# Nanobody mutations against a putative Se/S carrier protein-like domain

The target is a putative Se/S carrier protein-like domain-containing protein from Bacillota.

Target sequence: MTYIATFFSHFGAIRYKKLCEQAGYAAKTMPVPRTLSSSCGTCVRCEGGYVAPTGVCAQEVDRIAEVRDGGYVFIYASEEA

Starting nanobody, numbered sequentially along the chain: QVQLVESGGGSVQAGGSLRLSCAASGSISSIYDVAWFRQAPGKGREGVAVIDSGPYIADAVKGRFTISQDNAKNTLYLQMNSLKPEDTAMYYCAAAERDKDGLVYLVPREFAYWGQGTQVTVSS

Structure prediction before any mutation:
Amino acid sequence: MTYIATFFSHFGAIRYKKLCEQAGYAAKTMPVPRTLSSSCGTCVRCEGGYVAPTGVCAQEVDRIAEVRDGGYVFIYASEEA
Amino acid sequence: QVQLVESGGGSVQAGGSLRLSCAASGSISSIYDVAWFRQAPGKGREGVAVIDSGPYIADAVKGRFTISQDNAKNTLYLQMNSLKPEDTAMYYCAAAERDKDGLVYLVPREFAYWGQGTQVTVSS
């Protein structure tokens, strides 16, 4: 399973990548795909499973989508607009 | 404006099956993403499944639940098989206007129209 997380700032990407790695998943930063809007141009791609944002990470994560054929299904969105 | 009414909830033993229905007051197939959510006591609403051009099933119920719709009857279905006690929740049907860029959401705040819910209780 592949997930892409977007963020309000680059610091969020750094933190969330580490959270994914601590959960045992492969994670990398990359440019946000054209079809997604983001305050930060960097996203995190996490392979293996979904990691719910917690603590300080929850303040930085904008949205998280599951990647599927032909698109994205968003399963998390921050309460912040 | 669309009105949604859920039905088909009830009590079953673990391993059992239920089929939930969601009747809509208008055509839902081309304008709306339609989804099932659930809420267990003391928890937030959790996405279960959404259908747009095809079905998406959340990981927690993948392989056990399926989502479908009958456009002639303006009805959305959730077939629930191999039910577990952790599936106990109030199940809600919800609709959102489709995103112009084709993005699909299974997040409660993106849905403007909600049914009243139908209770599903799974005993061990």

All structures and outcomes here are computational predictions, not measurements.

## Trial 1: Y56I

Binder Tyr56, in CDR2, hydrogen-bonds to target Glu66 and lies against Glu66, Arg68 and Val73. Owing to Y56I, the complex is predicted to weaken greatly. The variant has no reliable docked position. Isoleucine is shorter and branches near the backbone, so it probably covers this patch poorly.

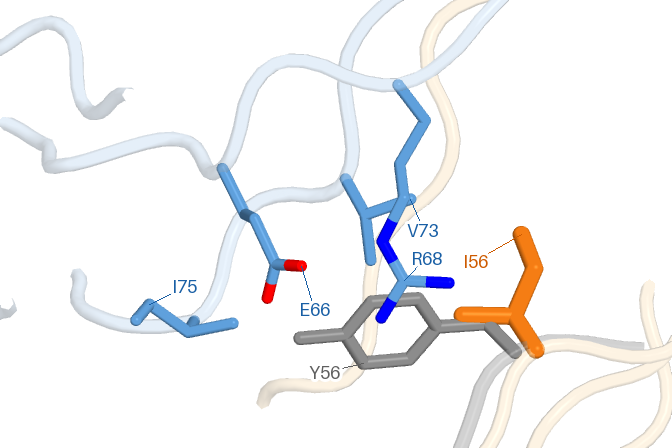
Y56I beside target Glu66, Arg68, Val73 and Ile75, with the old side chain gray, the new one orange and target residues blue. Dashes in these pictures mark polar contacts in a single prediction; the discussion ignores those that don't recur across predictions.

## Trial 2: G54D, Y56K, V104G

Binder Gly54 grazes target Arg68, near Tyr56's patch. In CDR3, Val104 contacts target Val73 and forms a backbone hydrogen bond with Phe74. The predicted annotation for this trio is strongly affinity-reducing. No dependable placement emerges. Removing two hydrophobic contacts with Val73 may contribute, though no single mutation can be blamed.

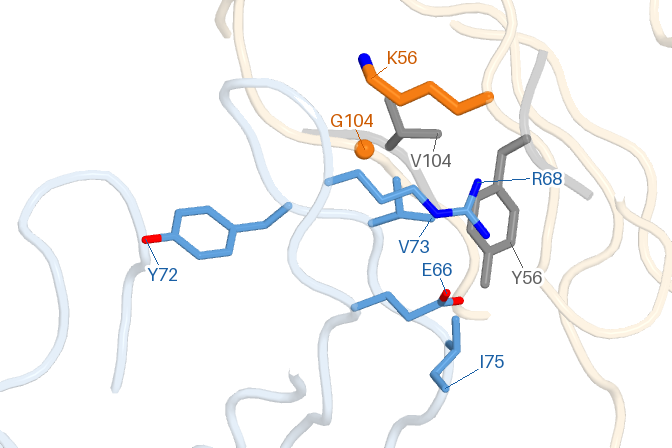
Y56K and V104G with target Glu66, Arg68, Tyr72, Val73 and Ile75.

## Trial 3: Y105E

Binder Tyr105, in CDR3, hydrogen-bonds to target Arg63 and rests against Phe74. The Y105E variant is expected to bind far more weakly than the working design. Its position on the target is uncertain. Glutamate could in principle pair with Arg63, but a charge is probably a poor substitute for a ring beside Phe74.

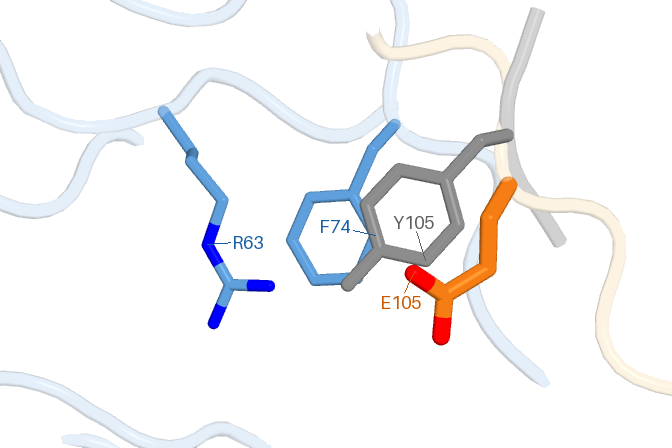
Y105E with target Arg63 and Phe74.

## Trial 4: Y105M, L106K, R109A

Besides binder Tyr105, this changes Leu106, whose backbone pairs with target Phe74, and Arg109, which hydrogen-bonds to the backbone of target Ser78. The computed binding call is a large loss. The variant finds no convincing fit. Three CDR3 contact residues change together, so their effects cannot be separated.

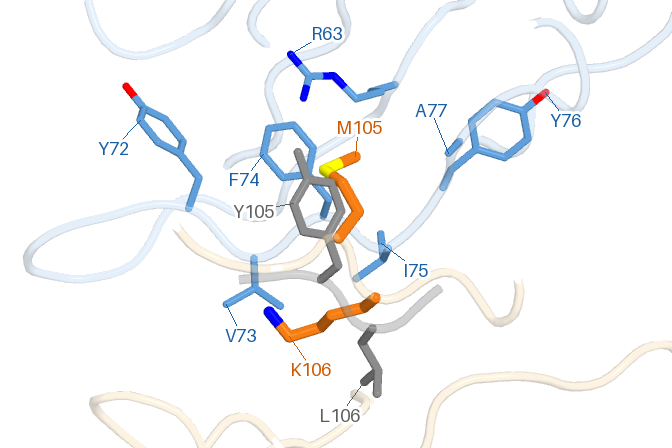
Y105M and L106K, laid onto the earlier design's pose, with target Arg63 and Tyr72 through Ala77.

## Trial 5: G54P, E110D

Binder Gly54 only brushes target Arg68, and Glu110 in CDR3 has no lasting contact. With both mutations, predicted affinity increases greatly, and this becomes the working design.

Pro54 lies against Arg68 with a backbone hydrogen bond, and Asp110 forms a salt bridge with target Arg63. Binder Leu103 reaches target Leu36, and Arg109 pairs with target Asp62. Tyr105 trades its hydrogen bond to Arg63 for packing, while binder Asp59 leaves target Met1. The shorter acid may sit better against Arg63 and proline may stiffen CDR2, but neither is tested alone.

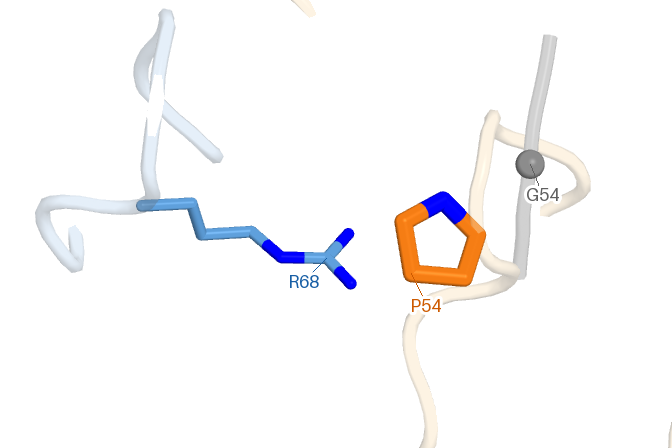
G54P beside target Arg68.

## Trial 6: Y56H

Binder Tyr56 now touches target Ile75 as well as Glu66, Arg68 and Val73. Following Y56H, the modelled complex is less stable. His56 keeps only Val73, and binder Arg109 loses its salt bridge to Asp62. The smaller, more polar ring probably covers too little of the patch.

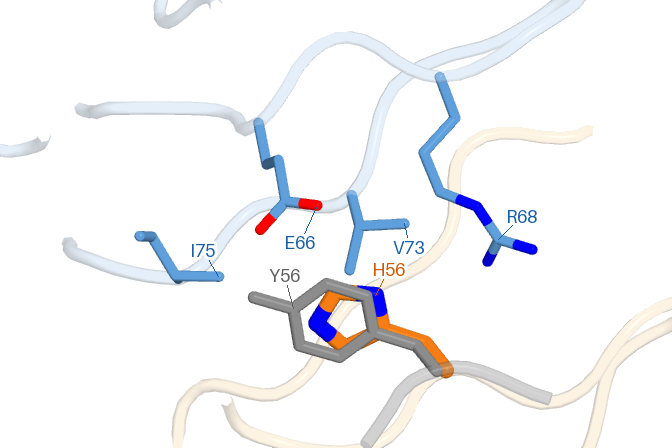
Y56H with target Glu66, Arg68, Val73 and Ile75.

## Trial 7: Y56L, D59E, D110F

Binder Tyr56 hydrogen-bonds to target Glu66, Asp59 sits near that same negative charge, and Asp110 pairs with target Arg63. Under these mutations, the complex is predicted to hold about as well as before, and the working design stays.

Leu56 retains packing with Glu66, Val73 and Ile75, Glu59 makes no lasting contact, and Phe110 meets target Ala77. Binder Tyr105 regains its hydrogen bond to Arg63, while the salt bridges to Arg63 and Asp62 disappear. New packing and reduced charge repulsion may offset the losses.

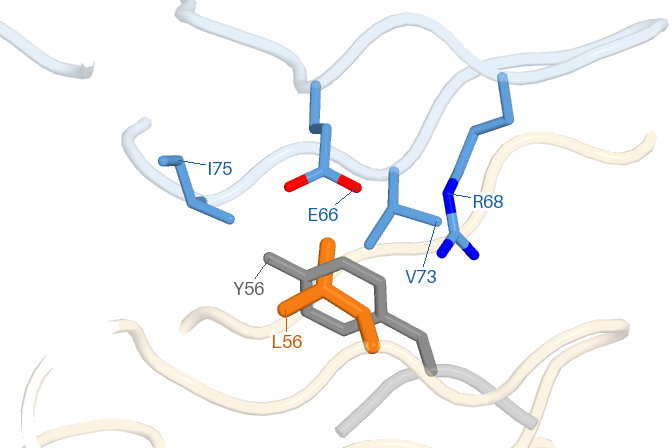
Y56L with target Glu66, Arg68, Val73 and Ile75.

## Trial 8: Y56G, R109K

Binder Tyr56 covers the patch around target Val73. Arg109 pairs with target Asp62, sits near the like-charged Arg63, touches Ala77 and hydrogen-bonds to the Ser78 backbone. The pair is annotated as sharply affinity-reducing in the prediction. No reliable complex is modelled. Lysine keeps the charge whereas glycine removes a whole side chain, making Y56G the likelier cause.

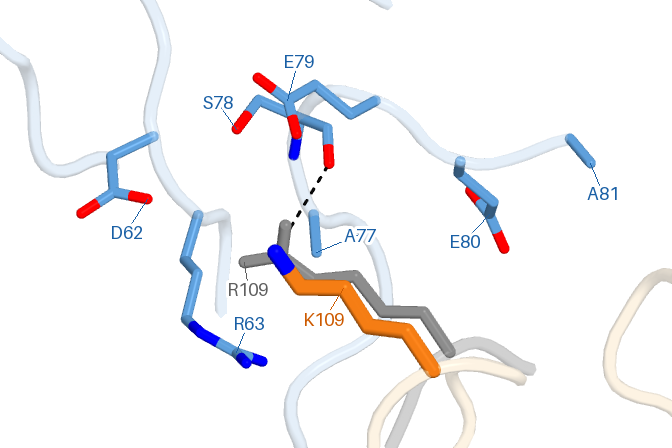
R109K with target Asp62, Arg63 and Ala77 through Ala81.

## Trial 9: Y56N, L103V

Binder Tyr56 spans target Glu66 to Ile75, while Leu103 in CDR3 nestles against target Leu36 and Phe74. This variant is predicted to bind much more weakly than the working design. Its docking is unresolved. Both replacements are smaller, and either could leave hydrophobic surface uncovered.

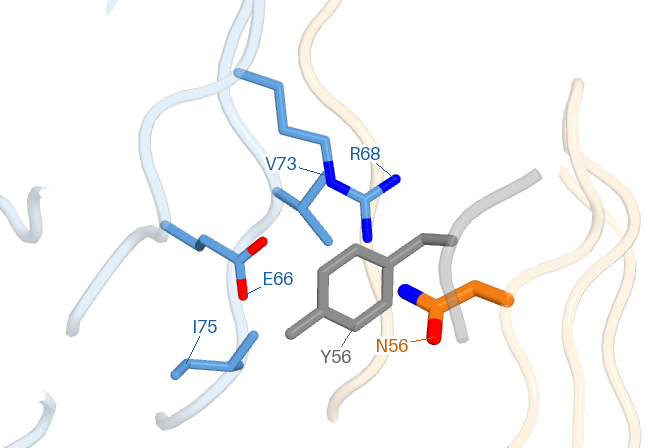
Y56N with target Glu66, Arg68, Val73 and Ile75.

## Trial 10: V104G

Binder Val104 makes backbone hydrogen bonds with target Tyr72 and Phe74, and its side chain touches Val73. The predicted binding call for V104G is a loss.

The backbone bonds survive and binder Leu103 gains target Tyr72, but the Val73 contact goes, as do Tyr105's packing with Arg63 and Arg109's bridge to Asp62. Valine probably both covers Val73 and steadies the extended backbone.

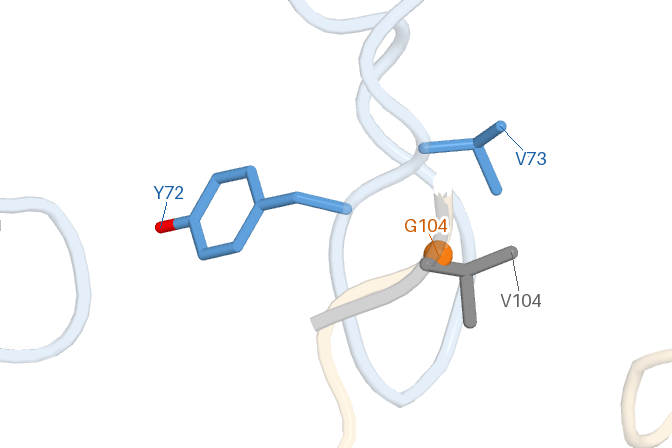
V104G with target Tyr72 and Val73.

## Trial 11: S53D, P54S, R109K

Binder Ser53 has no lasting contact, Pro54 engages target Arg68, and Arg109 touches target Asp62, Ala77 and Ser78. With these mutations, affinity is expected to increase, and all three enter the working design.

Neither Asp53 nor Ser54 holds onto the target. Lys109 keeps Ala77 and Ser78 but lacks the Asp62 salt bridge, and binder Asp59 gains a hydrogen bond to target Tyr3. The contacts do not readily explain the gain, though they suggest that Pro54 and that bridge are dispensable.

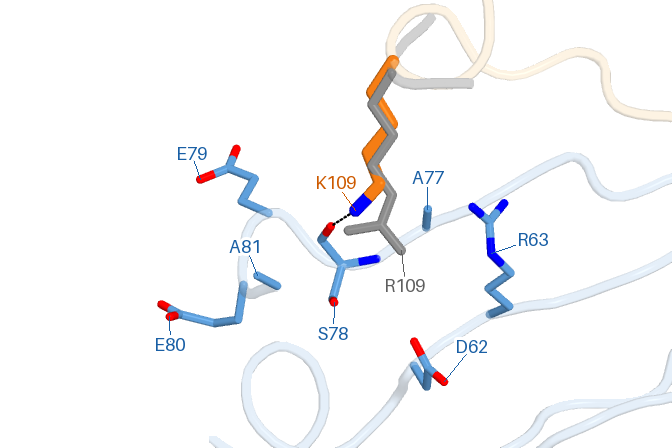
R109K with target Asp62, Arg63 and Ala77 through Ala81.

## Trial 12: Y56R, L106A

Binder Tyr56 lies between target Glu66, Arg68, Val73 and Ile75, and Leu106 pairs with the Phe74 backbone. Following these mutations, the predicted complex is far less stable. No trustworthy pose results. Arginine may suit the partly hydrophobic patch poorly and repel Arg68, although L106A could also contribute.

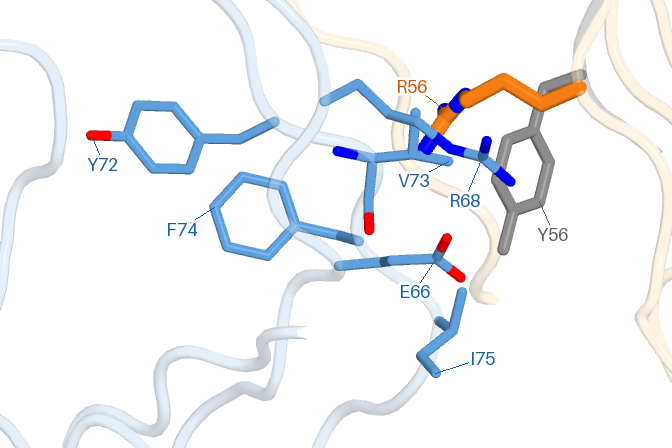
Y56R, laid onto the earlier design's pose, with target Glu66, Arg68 and Tyr72 through Ile75.

## Trial 13: L103F, L106F

Binder Leu103 contacts target Leu36, Tyr72 and Phe74, while Leu106 binds Phe74 through its backbone. Owing to the two phenylalanines, the modelled complex weakens.

Phe103 adds target Thr35 and Phe106 keeps the backbone bond, but binder Asp59 loses its hydrogen bond to Tyr3. The extra bulk may shift the binder, so touching more residues need not help.

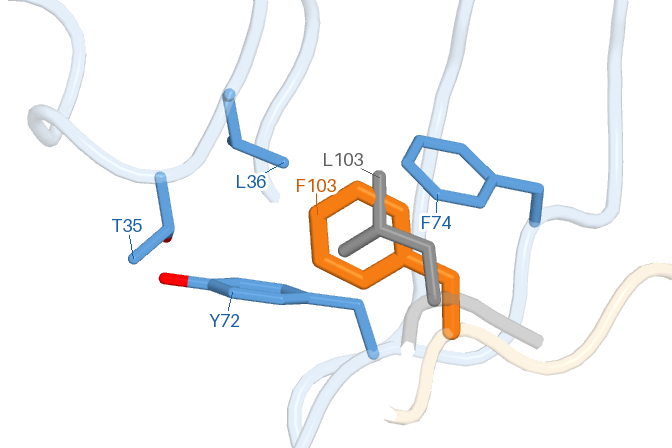
L103F with target Thr35, Leu36, Tyr72 and Phe74.

## Trial 14: Y56F, D59S

Binder Tyr56 hydrogen-bonds to target Glu66, and Asp59 bonds to target Tyr3 while sitting near Glu66's like charge. The computed annotation is roughly affinity-neutral, and the working design stays.

Phe56 still lies against Glu66, Val73 and Ile75, and Ser59 has no lasting contact. As in trial 7, packing may matter more than the hydroxyl, though relief of repulsion at position 59 could mask a cost.

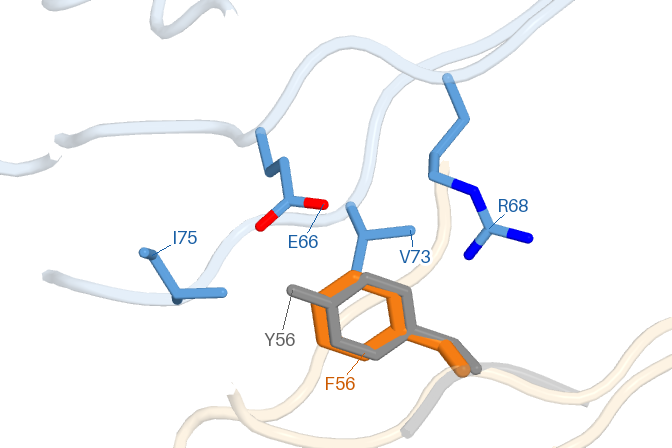
Y56F with target Glu66, Arg68, Val73 and Ile75.

## Trial 15: I57T, Y105H, D110V

Binder Ile57 skims target Arg68, Tyr105 rests against target Arg63 and Phe74, and Asp110 pairs with Arg63. The variant is expected to bind far more weakly than the working design.

Thr57 still skims Arg68, His105 keeps only Phe74, Val110 makes no lasting contact, and binder Lys109 leaves target Ala77. Losing both holds on Arg63 is a plausible cause, since trial 7 tolerates losing the salt bridge with Tyr105 still present.

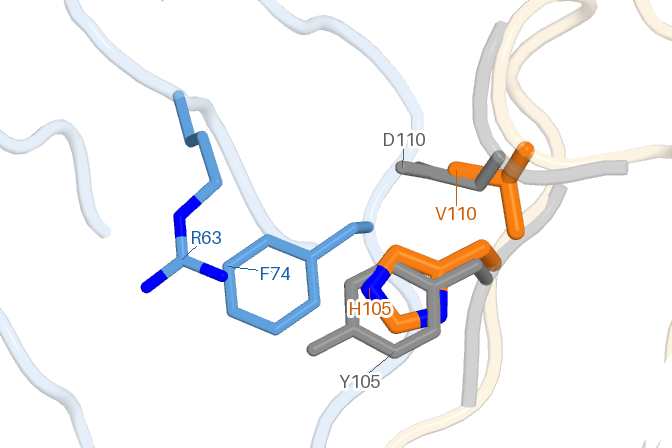
Y105H and D110V with target Arg63 and Phe74.

## Trial 16: Y56F, V104I, V107L

Binder Tyr56 and Val104 both touch target Val73, and Val107 in CDR3 sits against target Ile75 and Tyr76. The modelled binding call is a large loss. The variant cannot be placed with confidence. Because Phe56 is tolerated in trial 14, crowding from one or both larger CDR3 residues is the likelier explanation.

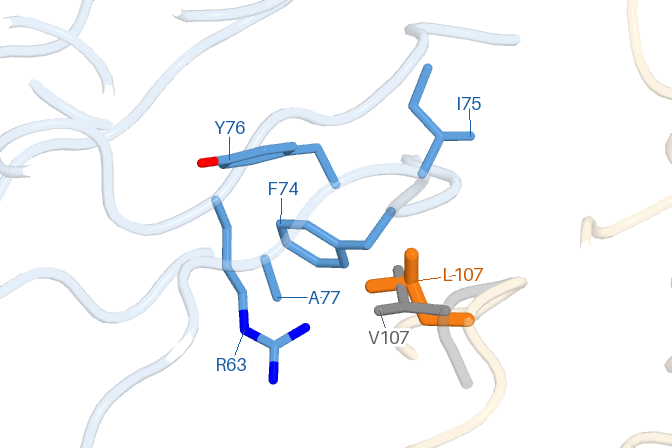
V107L with target Arg63 and Phe74 through Ala77.

## Trial 17: A96R

Binder Ala96, at the base of CDR3, has no lasting target contact. In the event of A96R, predicted affinity increases, and the mutation is kept.

Arg96 also stays off the target, but binder Lys109 gains a hydrogen bond to the backbone of target Glu80. The effect is probably indirect, perhaps through the shape of CDR3.

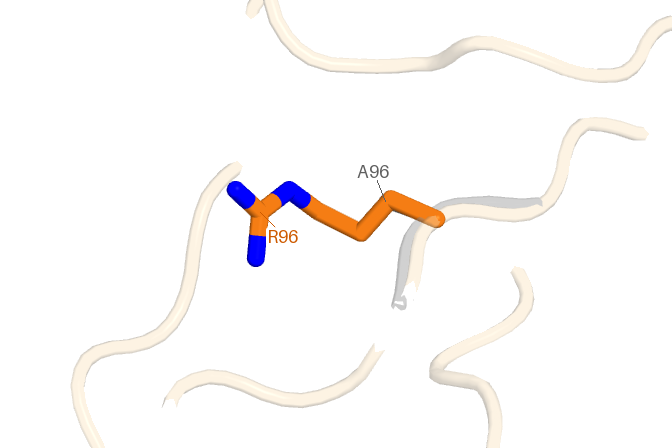
A96R, with no target residue close enough to be drawn.

## Final design

The best design comes from trial 17. It carries S53D, G54S, A96R, R109K and E110D, and is predicted to bind far better than the start, with a confidently modelled interface.

Final sequence: QVQLVESGGGSVQAGGSLRLSCAASGSISSIYDVAWFRQAPGKGREGVAVIDDSPYIADAVKGRFTISQDNAKNTLYLQMNSLKPEDTAMYYCAARERDKDGLVYLVPKDFAYWGQGTQVTVSS

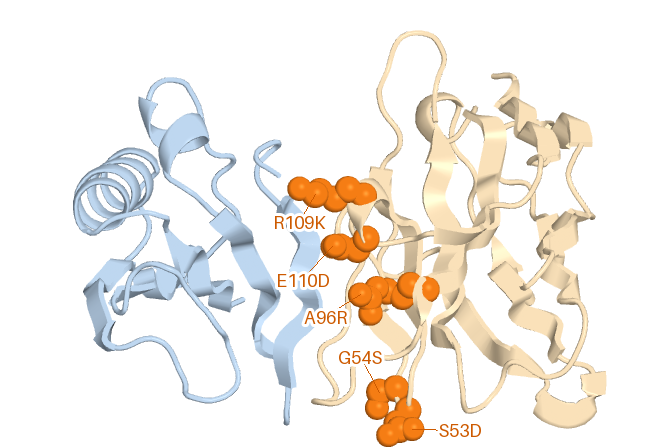
The final complex, with the target pale blue, the binder pale orange and side chains that differ from the start as orange spheres.

## What this target wants

The predictions favor a CDR3 that runs along the target strand from Tyr72 to Ala77, held by backbone hydrogen bonds from binder positions 104 and 106. Its preferred side chains are leucine at 103 and 106, valine at 104 and 107, and tyrosine at 105 against target Arg63 and Phe74. Binder Asp110 pairs with Arg63, Lys109 reaches the backbone of target Ser78 and Glu80, and Arg96 appears to help indirectly.

In CDR2, binder Asp52 pairs with target Arg68, though it is never varied. Position 56 favors a side chain that covers target Glu66, Val73 and Ile75. Tyrosine does this, as do phenylalanine and leucine in variants that also replace Asp59.

The predictions disfavor isoleucine or histidine at binder position 56, glycine at 104 and glutamate at 105. On the weaker evidence of combined mutations, they also disfavor small or charged residues at 56, extra bulk along the CDR3 strand, and giving up both contacts with target Arg63.